# Antibody Fv variants against a tRNA-binding domain-containing protein

A tryptophan on a β-strand was the only aromatic residue of the site examined on this tRNA-binding domain-containing protein. Around it lay aspartates, aliphatic side chains and loops containing proline.

Target sequence: MRVGVVADAQEFPEARRPAYRLWIDFGPLGVKRSSAQITHRYRPADLIGRSVVAVVNFPPKRIGPFVSEVLVLGAWNDAGEVILLHPDAPVAPGSKIG

Starting Fv: VH: QVQLQESGPGLVKPSETLSLTCTVSGFSIKLASWHWVRQAPGKGLEWLGVIAHGKDAAYNTPFTSRLTISVDTSKNQFSLKLSSVTAADTAVYYCARHYGIAMDHWGQGTLVTVSS VL: EIVLTQSPDFQSVTPKEKVTITCRASQSIPRILHWYQQKPDQSPKLLIKHADTLESGIPSRFSGSGSGTDFTLTINSLEAEDAATYYCQQTLEAPWTFGQGTKLEIK

In silico complex, binder last:
């Protein structure tokens, strides 16, 4: 698992469940794409520049015209909405989770 | 205030190694990605490579065989070594911080001339 | 490699005019495109990140737009101090390439 920074976020109308297309910057490891079902509490503009935690060693998965390469992690609140995980303090993009 | 300062020899002989250091003050090198960019006289910007404190690095394709970027977290510095230089490597060399989503702080640049 | 092509290469401009500079990417880069200003004998300075977000301390006469392959930097009322070379940059994939630059001079 590694920390990344959201470089872009877009609506994903082709997804079967409500989701965003994310481009996540992992520093020297490059930008990786993710489909994330986080539409309840987040808008695309709110995501830009946000630190996230992702699983980065999964095989790519095609979702319509989009290829998802990493899994962004979150926790569910009482209403079943996803709350994104992030480091408590700033860390560099691409930092390992221990 | 975040400040970046390039240092190193301004003159390097052909076939030798160009070596530069970027000293970072006012910010921990552990918190961002660090880039080298160069600009030949009268030309545009050329990205060379990037490093993070975990020692992950990426290099521009023409430089992969002769460019090494390194980081020294104890000195809050990162460095560039470019081997086998020619006159084509004469340029102003900039170090830059990539924090958030863009390169938001740059050093003042240092001119390196490759000449006999 | 993603090539960024700017237009024009050079423009002579009058103070108070609106100036438009374009950047075209060789493939889609969503909005992962940034603009830098470089004045003579100075290092580049970040103006706009993520296609349209002004960096802190940058005057509001600067704005950016675009997504995908076509991007625009606009200066809505040019001031003499805006004479500089402007570069777009993509950070979607390495090498993190720059456009060739657009030089603005004051008439």
């Amino acid at each position: 698992m590694r920390v990344g920074v959201v470089a872009d976020a877009q609506e994903f109308p082709e997804a079967r469940r409500p989701a965003y297309r994310l481009w996540i910057d992992f520093g020297p490891l490059g930008v990786k794409r993710s489909s994330a079902q986080i539409t309840h509490r987040y808008r695309p503009a709110d995501l830009i520049g946000r630190s996230v935690v992702a699983v980065v060693n999964f095989p790519p998965k095609r979702i319509g015209p989009f290829v998802s390469e990493v899994l962004v992690l979150g926790a569910w609140n009482d209403a079943g909405e996803v709350i994104l995980l992030h480091p408590d303090a700033p860390v560099a993009p691409g930092s390992k989770i221990g | 205030q975040v400040q970046l300062q390039e240092s190193g020899p301004g003159l390097v002989k052909p076939s030798e190694t160009l070596s530069l250091t970027c000293t970072v003050s006012g910010f921990s090198i552990k918190l961002a990605s660090w880039h080298w960019v160069r600009q030949a006289p009268g030309k545009g910007l050329e990205w060379l490579g990037v490093i993070a404190h975990g020692k992950d690095a990426a290099y521009n394709t023409p430089f992969t065989s002769r460019l090494t970027i390194s980081v020294d977290t104890s000195k809050n510095q990162f460095s560039l070594k470019l081997s086998s230089v020619t006159a084509a490597d004469t340029a102003v060399y900039y170090c830059a911080r990539h924090y958030g989503i863009a390169m938001d702080h740059w050093g003042q640049g240092t001119l390196v001339t490759v000449s006999s | 490699e993603i090539v960024l092509t700017q237009s024009p290469d050079f423009q002579s401009v009058t103070p108070k005019e609106k100036v438009t500079i374009t950047c075209r990417a060789s493939q889609s880069i969503p909005r992962i495109l940034h603009w830098y200003q470089q004045k003579p004998d100075q290092s580049p300075k970040l103006l706009i990140k993520h296609a349209d977000t002004l960096e802190s301390g940058i005057p509001s006469r600067f704005s950016g737009s675009g997504s995908g392959t076509d991007f625009t930097l606009t200066i809505n009322s040019l001031e003499a101090e805006d004479a500089a070379t402007y570069y777009c940059q993509q950070t979607l994939e390495a090498p993190w390439t720059f456009g060739q630059g657009t030089k603005l001079e004051i008439k």

All structures and binding outcomes reported here were computed by a prediction model, and none was measured. Binder residues are labelled HC (heavy chain) or LC (light chain) and numbered sequentially along each chain; residues without a chain label belong to the target.

In the starting model, LC P30 and LC I32 lay against the tryptophan, W23, and the nearby D8, which also made hydrogen bonds with LC R31 and LC H50. CDR-H2 gathered around target P28. Each candidate was made from, and compared with, the working design, the best sequence up to that point.

## The heavy chain around P28 and the light chain around D8

HC A57Y/LC I32W was a large predicted loss for binding. HC A57 in CDR-H2 had only grazed P28, whereas LC I32 in CDR-L1 had rested on A7, D8 and W23. The candidate could not be placed reliably on the target. An indole may have been too bulky for the isoleucine's space, although neither mutation was tested alone.

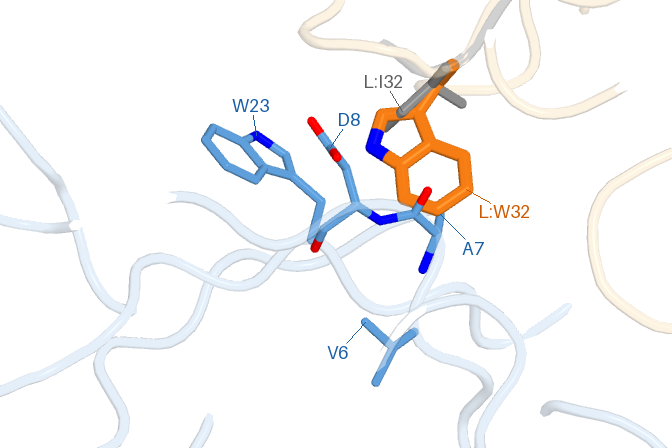
LC I32W laid onto the working design's pose, with the old side chain gray, the new one orange and target V6, A7, D8 and W23 blue. Here and below, any dashes link polar atoms that lie close in one sampled model; the discussion ignores those that don't recur across predictions.

The predicted consequence of HC A58Y/HC Y99W was greatly weakened binding. HC A58 in CDR-H2 had made marginal contact with P28, as had HC Y99 in CDR-H3 with P90. With both enlarged, no dependable complex emerged, and such slight original contacts did not explain why.

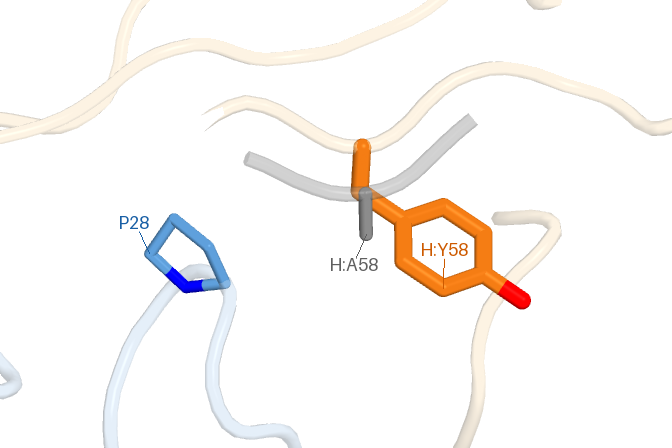
HC A58Y beside target P28.

For the CDR-H2 candidate HC V50W/HC I51S, modelled binding was weaker than that of the working design. The tryptophan kept the valine's contact with P28 and added G27. The serine gave up the isoleucine's light touch on P28, and HC D56 left L29. Replacing a hydrophobic residue with serine may have loosened the loop, or the indole may have displaced it.

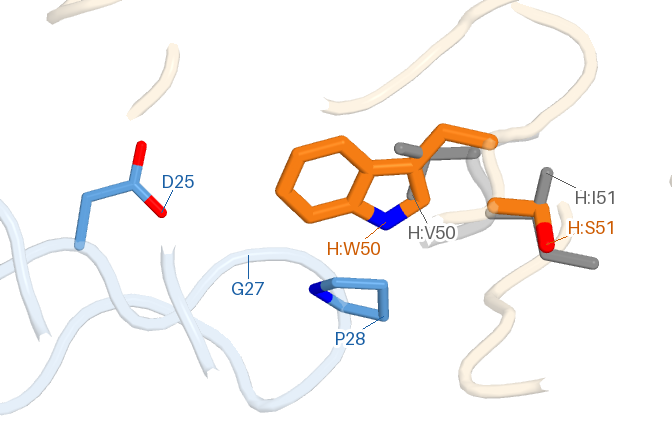
HC V50W/HC I51S with target D25, G27 and P28.

HC L31Y/HC A52R was a computed loss for binding. In CDR-H1, tyrosine settled on P90, where leucine had skimmed P90 through P93. In CDR-H2, arginine extended the alanine's P28 contact to A92, G94 and S95, but brought its positive charge close to target R2. HC H98 gained a hydrogen bond to D25 and HC I101 met A7, while HC D56 lost L29. Charge repulsion may have outweighed the added contacts.

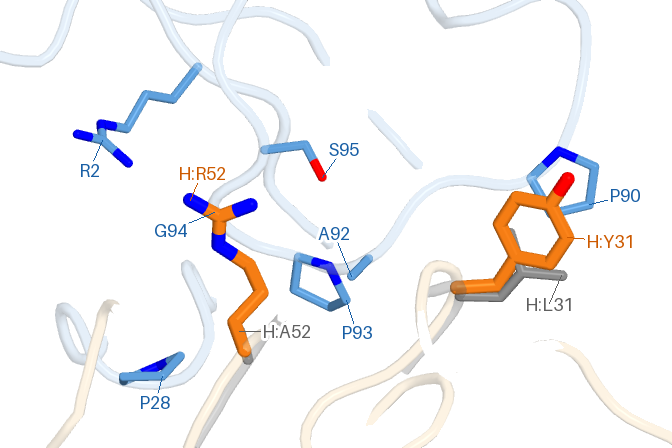
HC L31Y/HC A52R with target R2, P28, P90 and A92 through S95.

The modelled consequence of HC S33L/HC D56F was weakened binding. Leucine in CDR-H1 pressed on G27 and P93, which serine had only brushed. Phenylalanine retained the aspartate's contacts with P28 and L29 and reached G94, but could not form its salt bridge with R2. Losing that charge pair was a plausible cost, even though HC A58 gained contact with P28 and HC H98 hydrogen-bonded to D25.

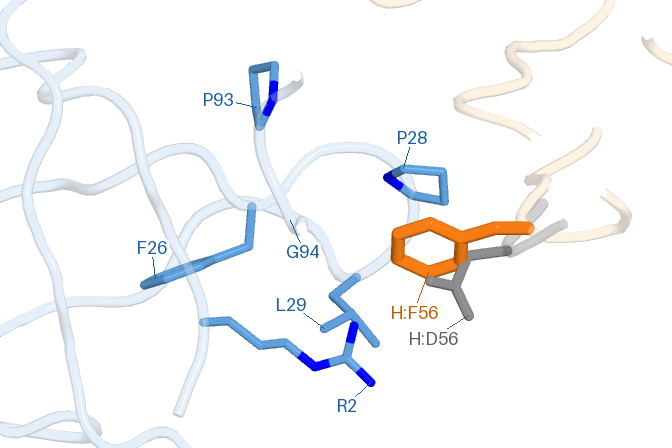
HC D56F with target R2, P28, L29 and G94.

With HC A52F/LC P30G, predicted binding was far weaker than that of the working design. HC A52 had lain against P28, and LC P30 against D8 and W23; the candidate had no well-defined placement. Glycine removed both the proline's contact surface and its restraint on CDR-L1, a possible cause that this pair could not separate from the phenylalanine.

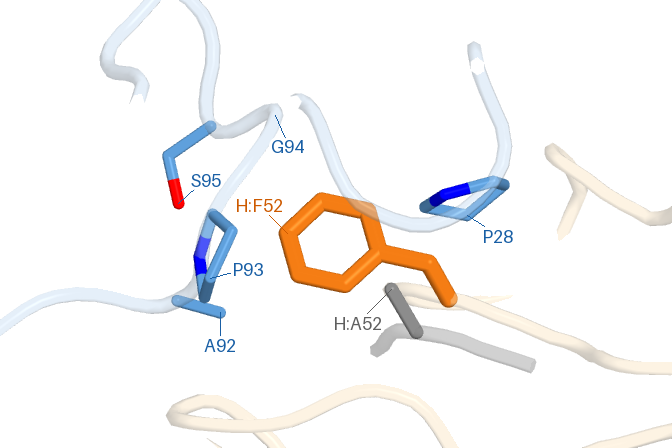
HC A52F with target P28 and A92 through S95.

HC A52F/LC H50I was a large modelled loss for binding. LC H50 in CDR-L2 had hydrogen-bonded to D8 and the A7 backbone while resting against D8 and I48. An isoleucine side chain cannot make those bonds, which may have contributed. The complex was too uncertain to show how HC F52 met P28.

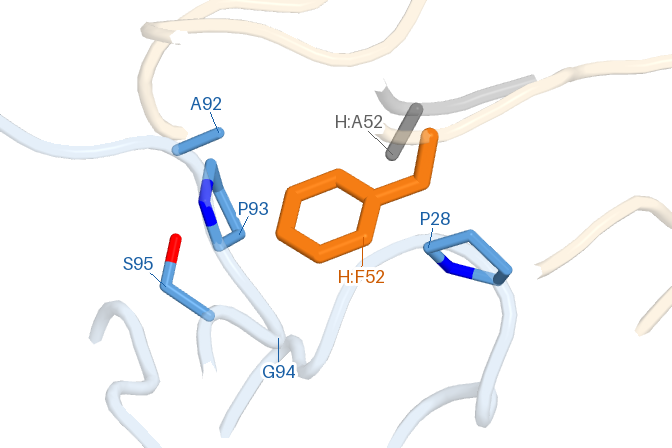
Target P28, A92, P93, G94 and S95 shown with HC A52F.

The computed consequence of HC S33W/LC H50Y was much weaker binding, with no reliable arrangement of the partners. Tryptophan added considerable bulk where HC S33 had just reached G27, P28 and P93. Tyrosine can form hydrogen bonds, but its longer reach may not have reproduced the histidine's geometry at A7 and D8. Either mutation could have been responsible.

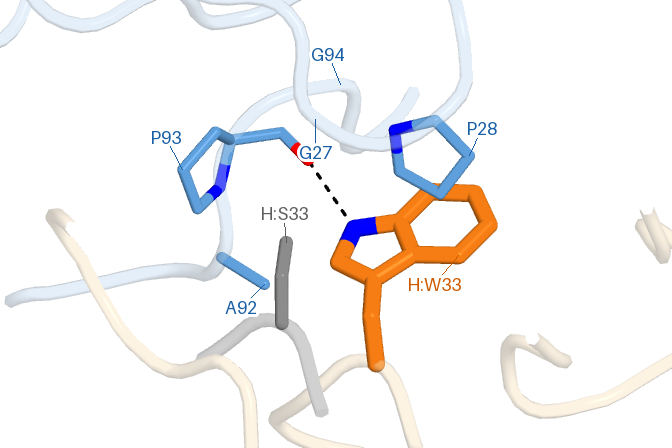
HC S33W with target G27, P28 and P93.

## The W23 and V31 surface and the P90 loop

For LC P30Y/LC L92V, expected binding was weaker than that of the working design. Tyrosine kept the proline's W23 contact and hydrogen-bonded to R33, but left D8. In CDR-L3, valine exchanged the leucine's packing against V31 for a backbone hydrogen bond. HC L31 gained P90 and V91, and HC I101 gained A7, while HC D56 lost L29. Both LC R31 and LC I32 also let go of D8, suggesting that withdrawal of CDR-L1 from this aspartate was costly.

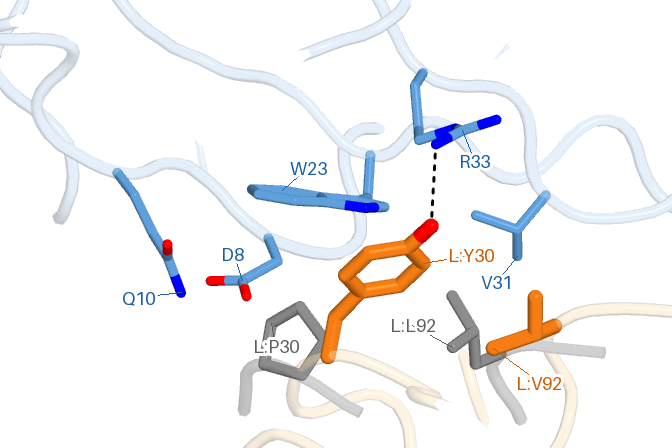
LC P30Y/LC L92V with target D8, W23, V31 and R33.

HC L31Y/LC L92D was predicted to be binding-neutral. Tyrosine again replaced the leucine's glancing contacts with packing against P90, and HC I101 met A7. Aspartate traded the nonpolar contact with V31 for a salt bridge to R33. These exchanges apparently balanced or mattered little, and the starting sequence remained the working design.

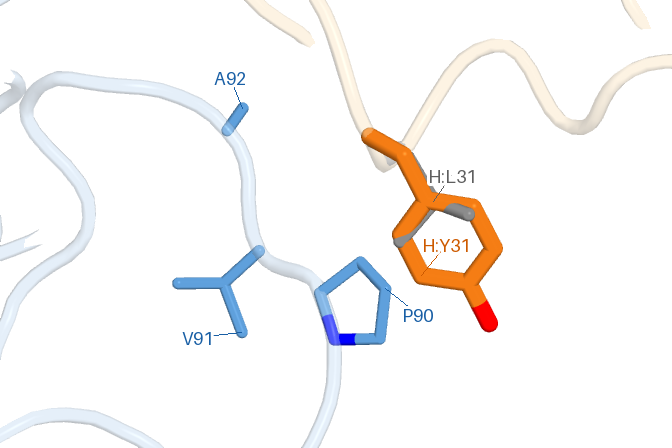
HC L31Y with target P90, V91 and A92.

## Loops facing A7, D8 and P28

The predicted consequence of HC I101V/LC R31Y was sharply weakened binding. HC I101 in CDR-H3 had lightly touched V5, V6, A7, I48 and G49, and LC R31 had bonded to D8 through its backbone. No trustworthy complex was obtained. Shortening the isoleucine or removing a positive charge near D8 could each have mattered.

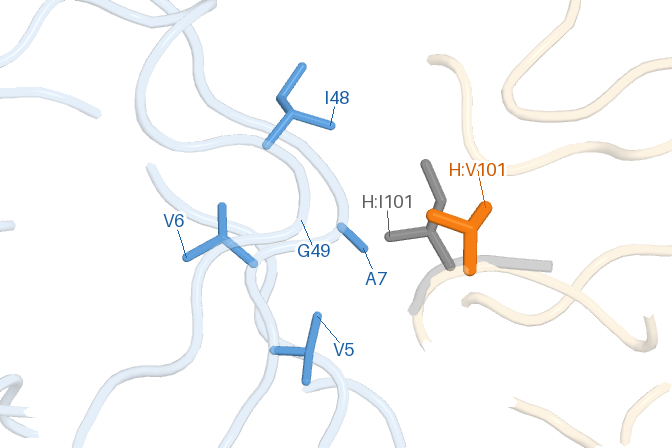
HC I101V with target V5, V6, A7, I48 and G49.

With HC A52H/HC A58P, computed binding fell far below that of the working design. Histidine preserved the P28 contact, and proline sat more closely against P28 than alanine had. HC H98 bonded to D25, HC I101 met A7 and LC R31 formed a salt bridge with D8, while HC D56 lost L29. These contacts did not account for so large a decline.

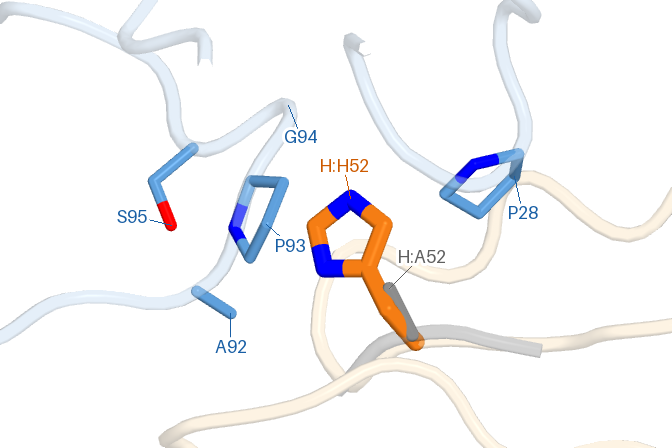
HC A52H with target P28 and A92 through S95.

HC A58F/LC H50T was a large predicted loss for binding, and its position on the target was unresolved. Phenylalanine introduced a ring where alanine had scarcely reached P28. Threonine, though polar, may have been too short to replace the histidine at A7, D8 and I48. All the LC H50 replacements thus fared badly, but each came with another mutation.

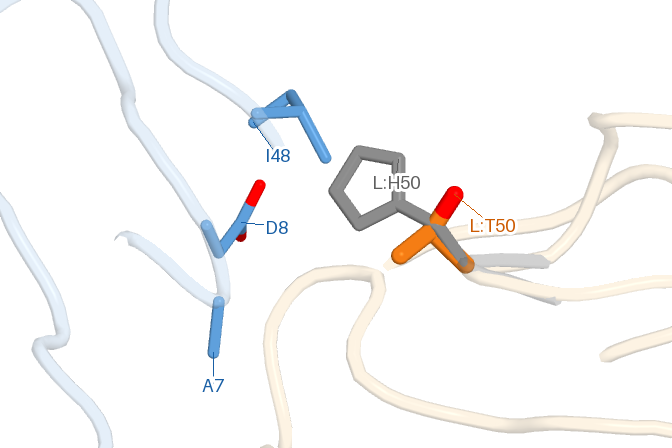
LC H50T laid onto the working design's pose, with target A7, D8 and I48.

## The surface from W23 through P28 to V31

The modelled consequence of HC K55G/LC A94R was strengthened binding. LC A94 in CDR-L3 had made no stable target contact, whereas arginine hydrogen-bonded to the P28 backbone, a suitable partner for a long donor side chain. Neither HC K55 nor its glycine replacement in CDR-H2 engaged the target steadily. LC R31 gained a salt bridge with D8, LC L92 shifted from V31 to W23, and HC D56 lost L29. The arginine offered the more direct explanation, although glycine may have eased the loop's conformation. Both mutations entered the working design.

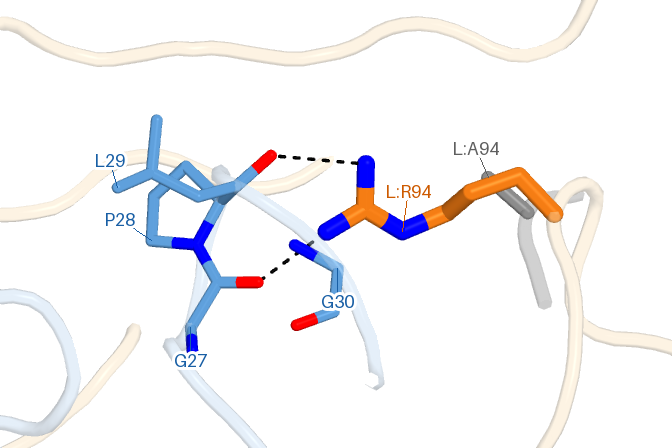
LC A94R with target G27, P28, L29 and G30.

For HC G100P/LC L92I, predicted binding was stronger than that of the updated working design. In CDR-H3, proline rested on G49, where glycine had only grazed V5 and D25. Isoleucine kept the leucine's W23 contact and added V31. HC K30 gained a backbone hydrogen bond with A92, while HC I101 lost I48 and LC R31 lost its salt bridge. A stiffer loop and better nonpolar fit may both have helped, and the pair was carried forward.

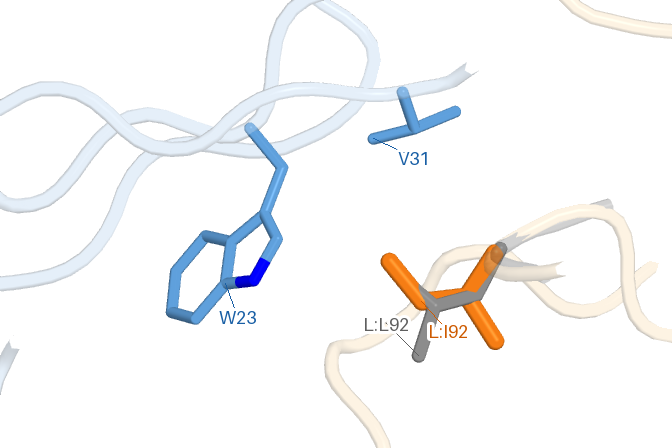
LC L92I with target W23 and V31.

LC P30M/LC I32R was a large computed loss for binding. The original residues had together covered A7, D8 and W23, and their replacements gave no credible bound structure. Long, flexible side chains apparently suited this patch poorly, despite the nearby negative charge. The working design was unchanged.

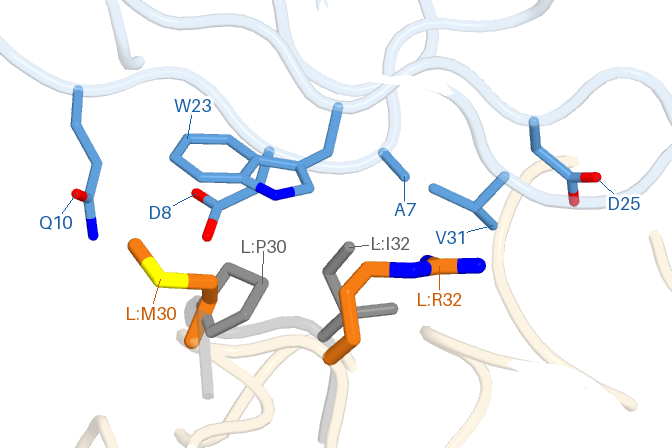
LC P30M/LC I32R with target A7, D8, W23 and D25.

The expected consequence of HC A52F/HC G54T was strengthened binding. Phenylalanine covered G27 as well as the alanine's partner P28, and threonine brushed P28 where glycine had made no lasting contact. HC L31 gained V91 and LC R94 bonded to the G27 backbone. The HC K30 bond to A92, the HC V50 contact with P28 and the HC D56 salt bridge were lost, so that bridge was not indispensable. A flat ring plausibly suited the glycine and proline surface; the earlier losses with HC A52F may have reflected its partner mutations or the different background. Both mutations were retained.

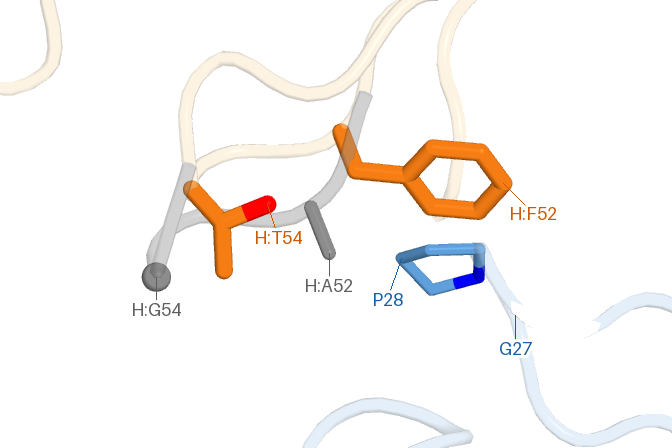
HC A52F/HC G54T with target G27 and P28.

With HC P100Q/LC I92L, modelled binding was on par with that of the working design. By this stage HC P100 only skimmed V5 and G49, and glutamine did likewise. Leucine lay against V31 as isoleucine had. HC I101 gained I48 and G49, and LC H50 regained its bond to the A7 backbone, without evident net benefit. Neither mutation was kept.

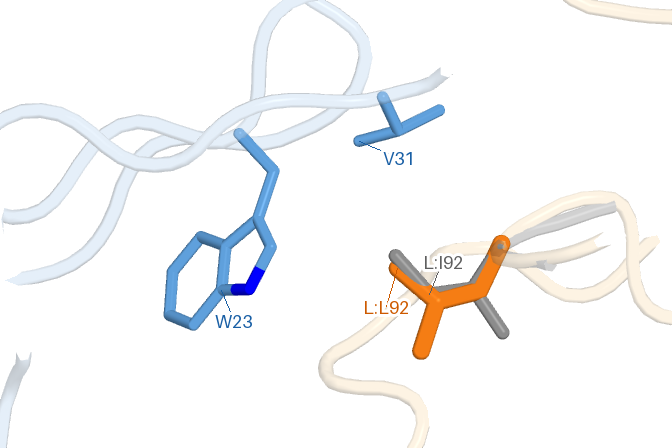
LC I92L with target W23 and V31.

## The whole interface

The best design combined HC A52F/HC G54T/HC K55G/HC G100P with LC L92I/LC A94R. Its predicted binding was far stronger than that of the starting Fv, and its interface was modelled with confidence.

Final Fv: VH: QVQLQESGPGLVKPSETLSLTCTVSGFSIKLASWHWVRQAPGKGLEWLGVIFHTGDAAYNTPFTSRLTISVDTSKNQFSLKLSSVTAADTAVYYCARHYPIAMDHWGQGTLVTVSS VL: EIVLTQSPDFQSVTPKEKVTITCRASQSIPRILHWYQQKPDQSPKLLIKHADTLESGIPSRFSGSGSGTDFTLTINSLEAEDAATYYCQQTIERPWTFGQGTKLEIK

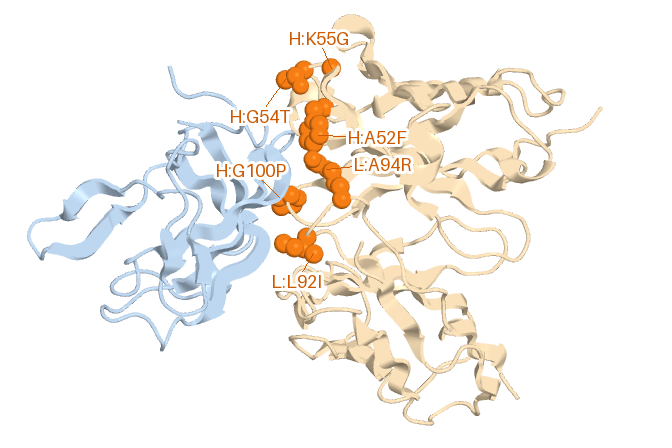
The final complex, with the target pale blue, the binder pale orange and side chains that differ from the start as orange spheres.

On the light chain, the predictions favored compact nonpolar residues, LC P30 and LC I32, against D8 and W23, with LC H50 and the LC R31 backbone hydrogen-bonding to D8. Isoleucine or leucine at LC 92 suited V31, and aspartate there was tolerated in a candidate where it paired with R33.

Around G27 and P28, they favored the aromatic face of HC F52, accompanied by HC T54 and HC G55, and the long donor LC R94 reaching the target backbone. HC D56 also lay against P28, while the aliphatic HC L31 covered P90 and V91. HC 100 accepted proline or glutamine.

The predictions disfavored candidates that replaced LC H50, altered LC P30 through LC I32, put a positive charge beside target R2, or introduced large aromatics at HC 50 or HC 56 through HC 58. Because mutations came in pairs, these preferences for individual positions remained inferences.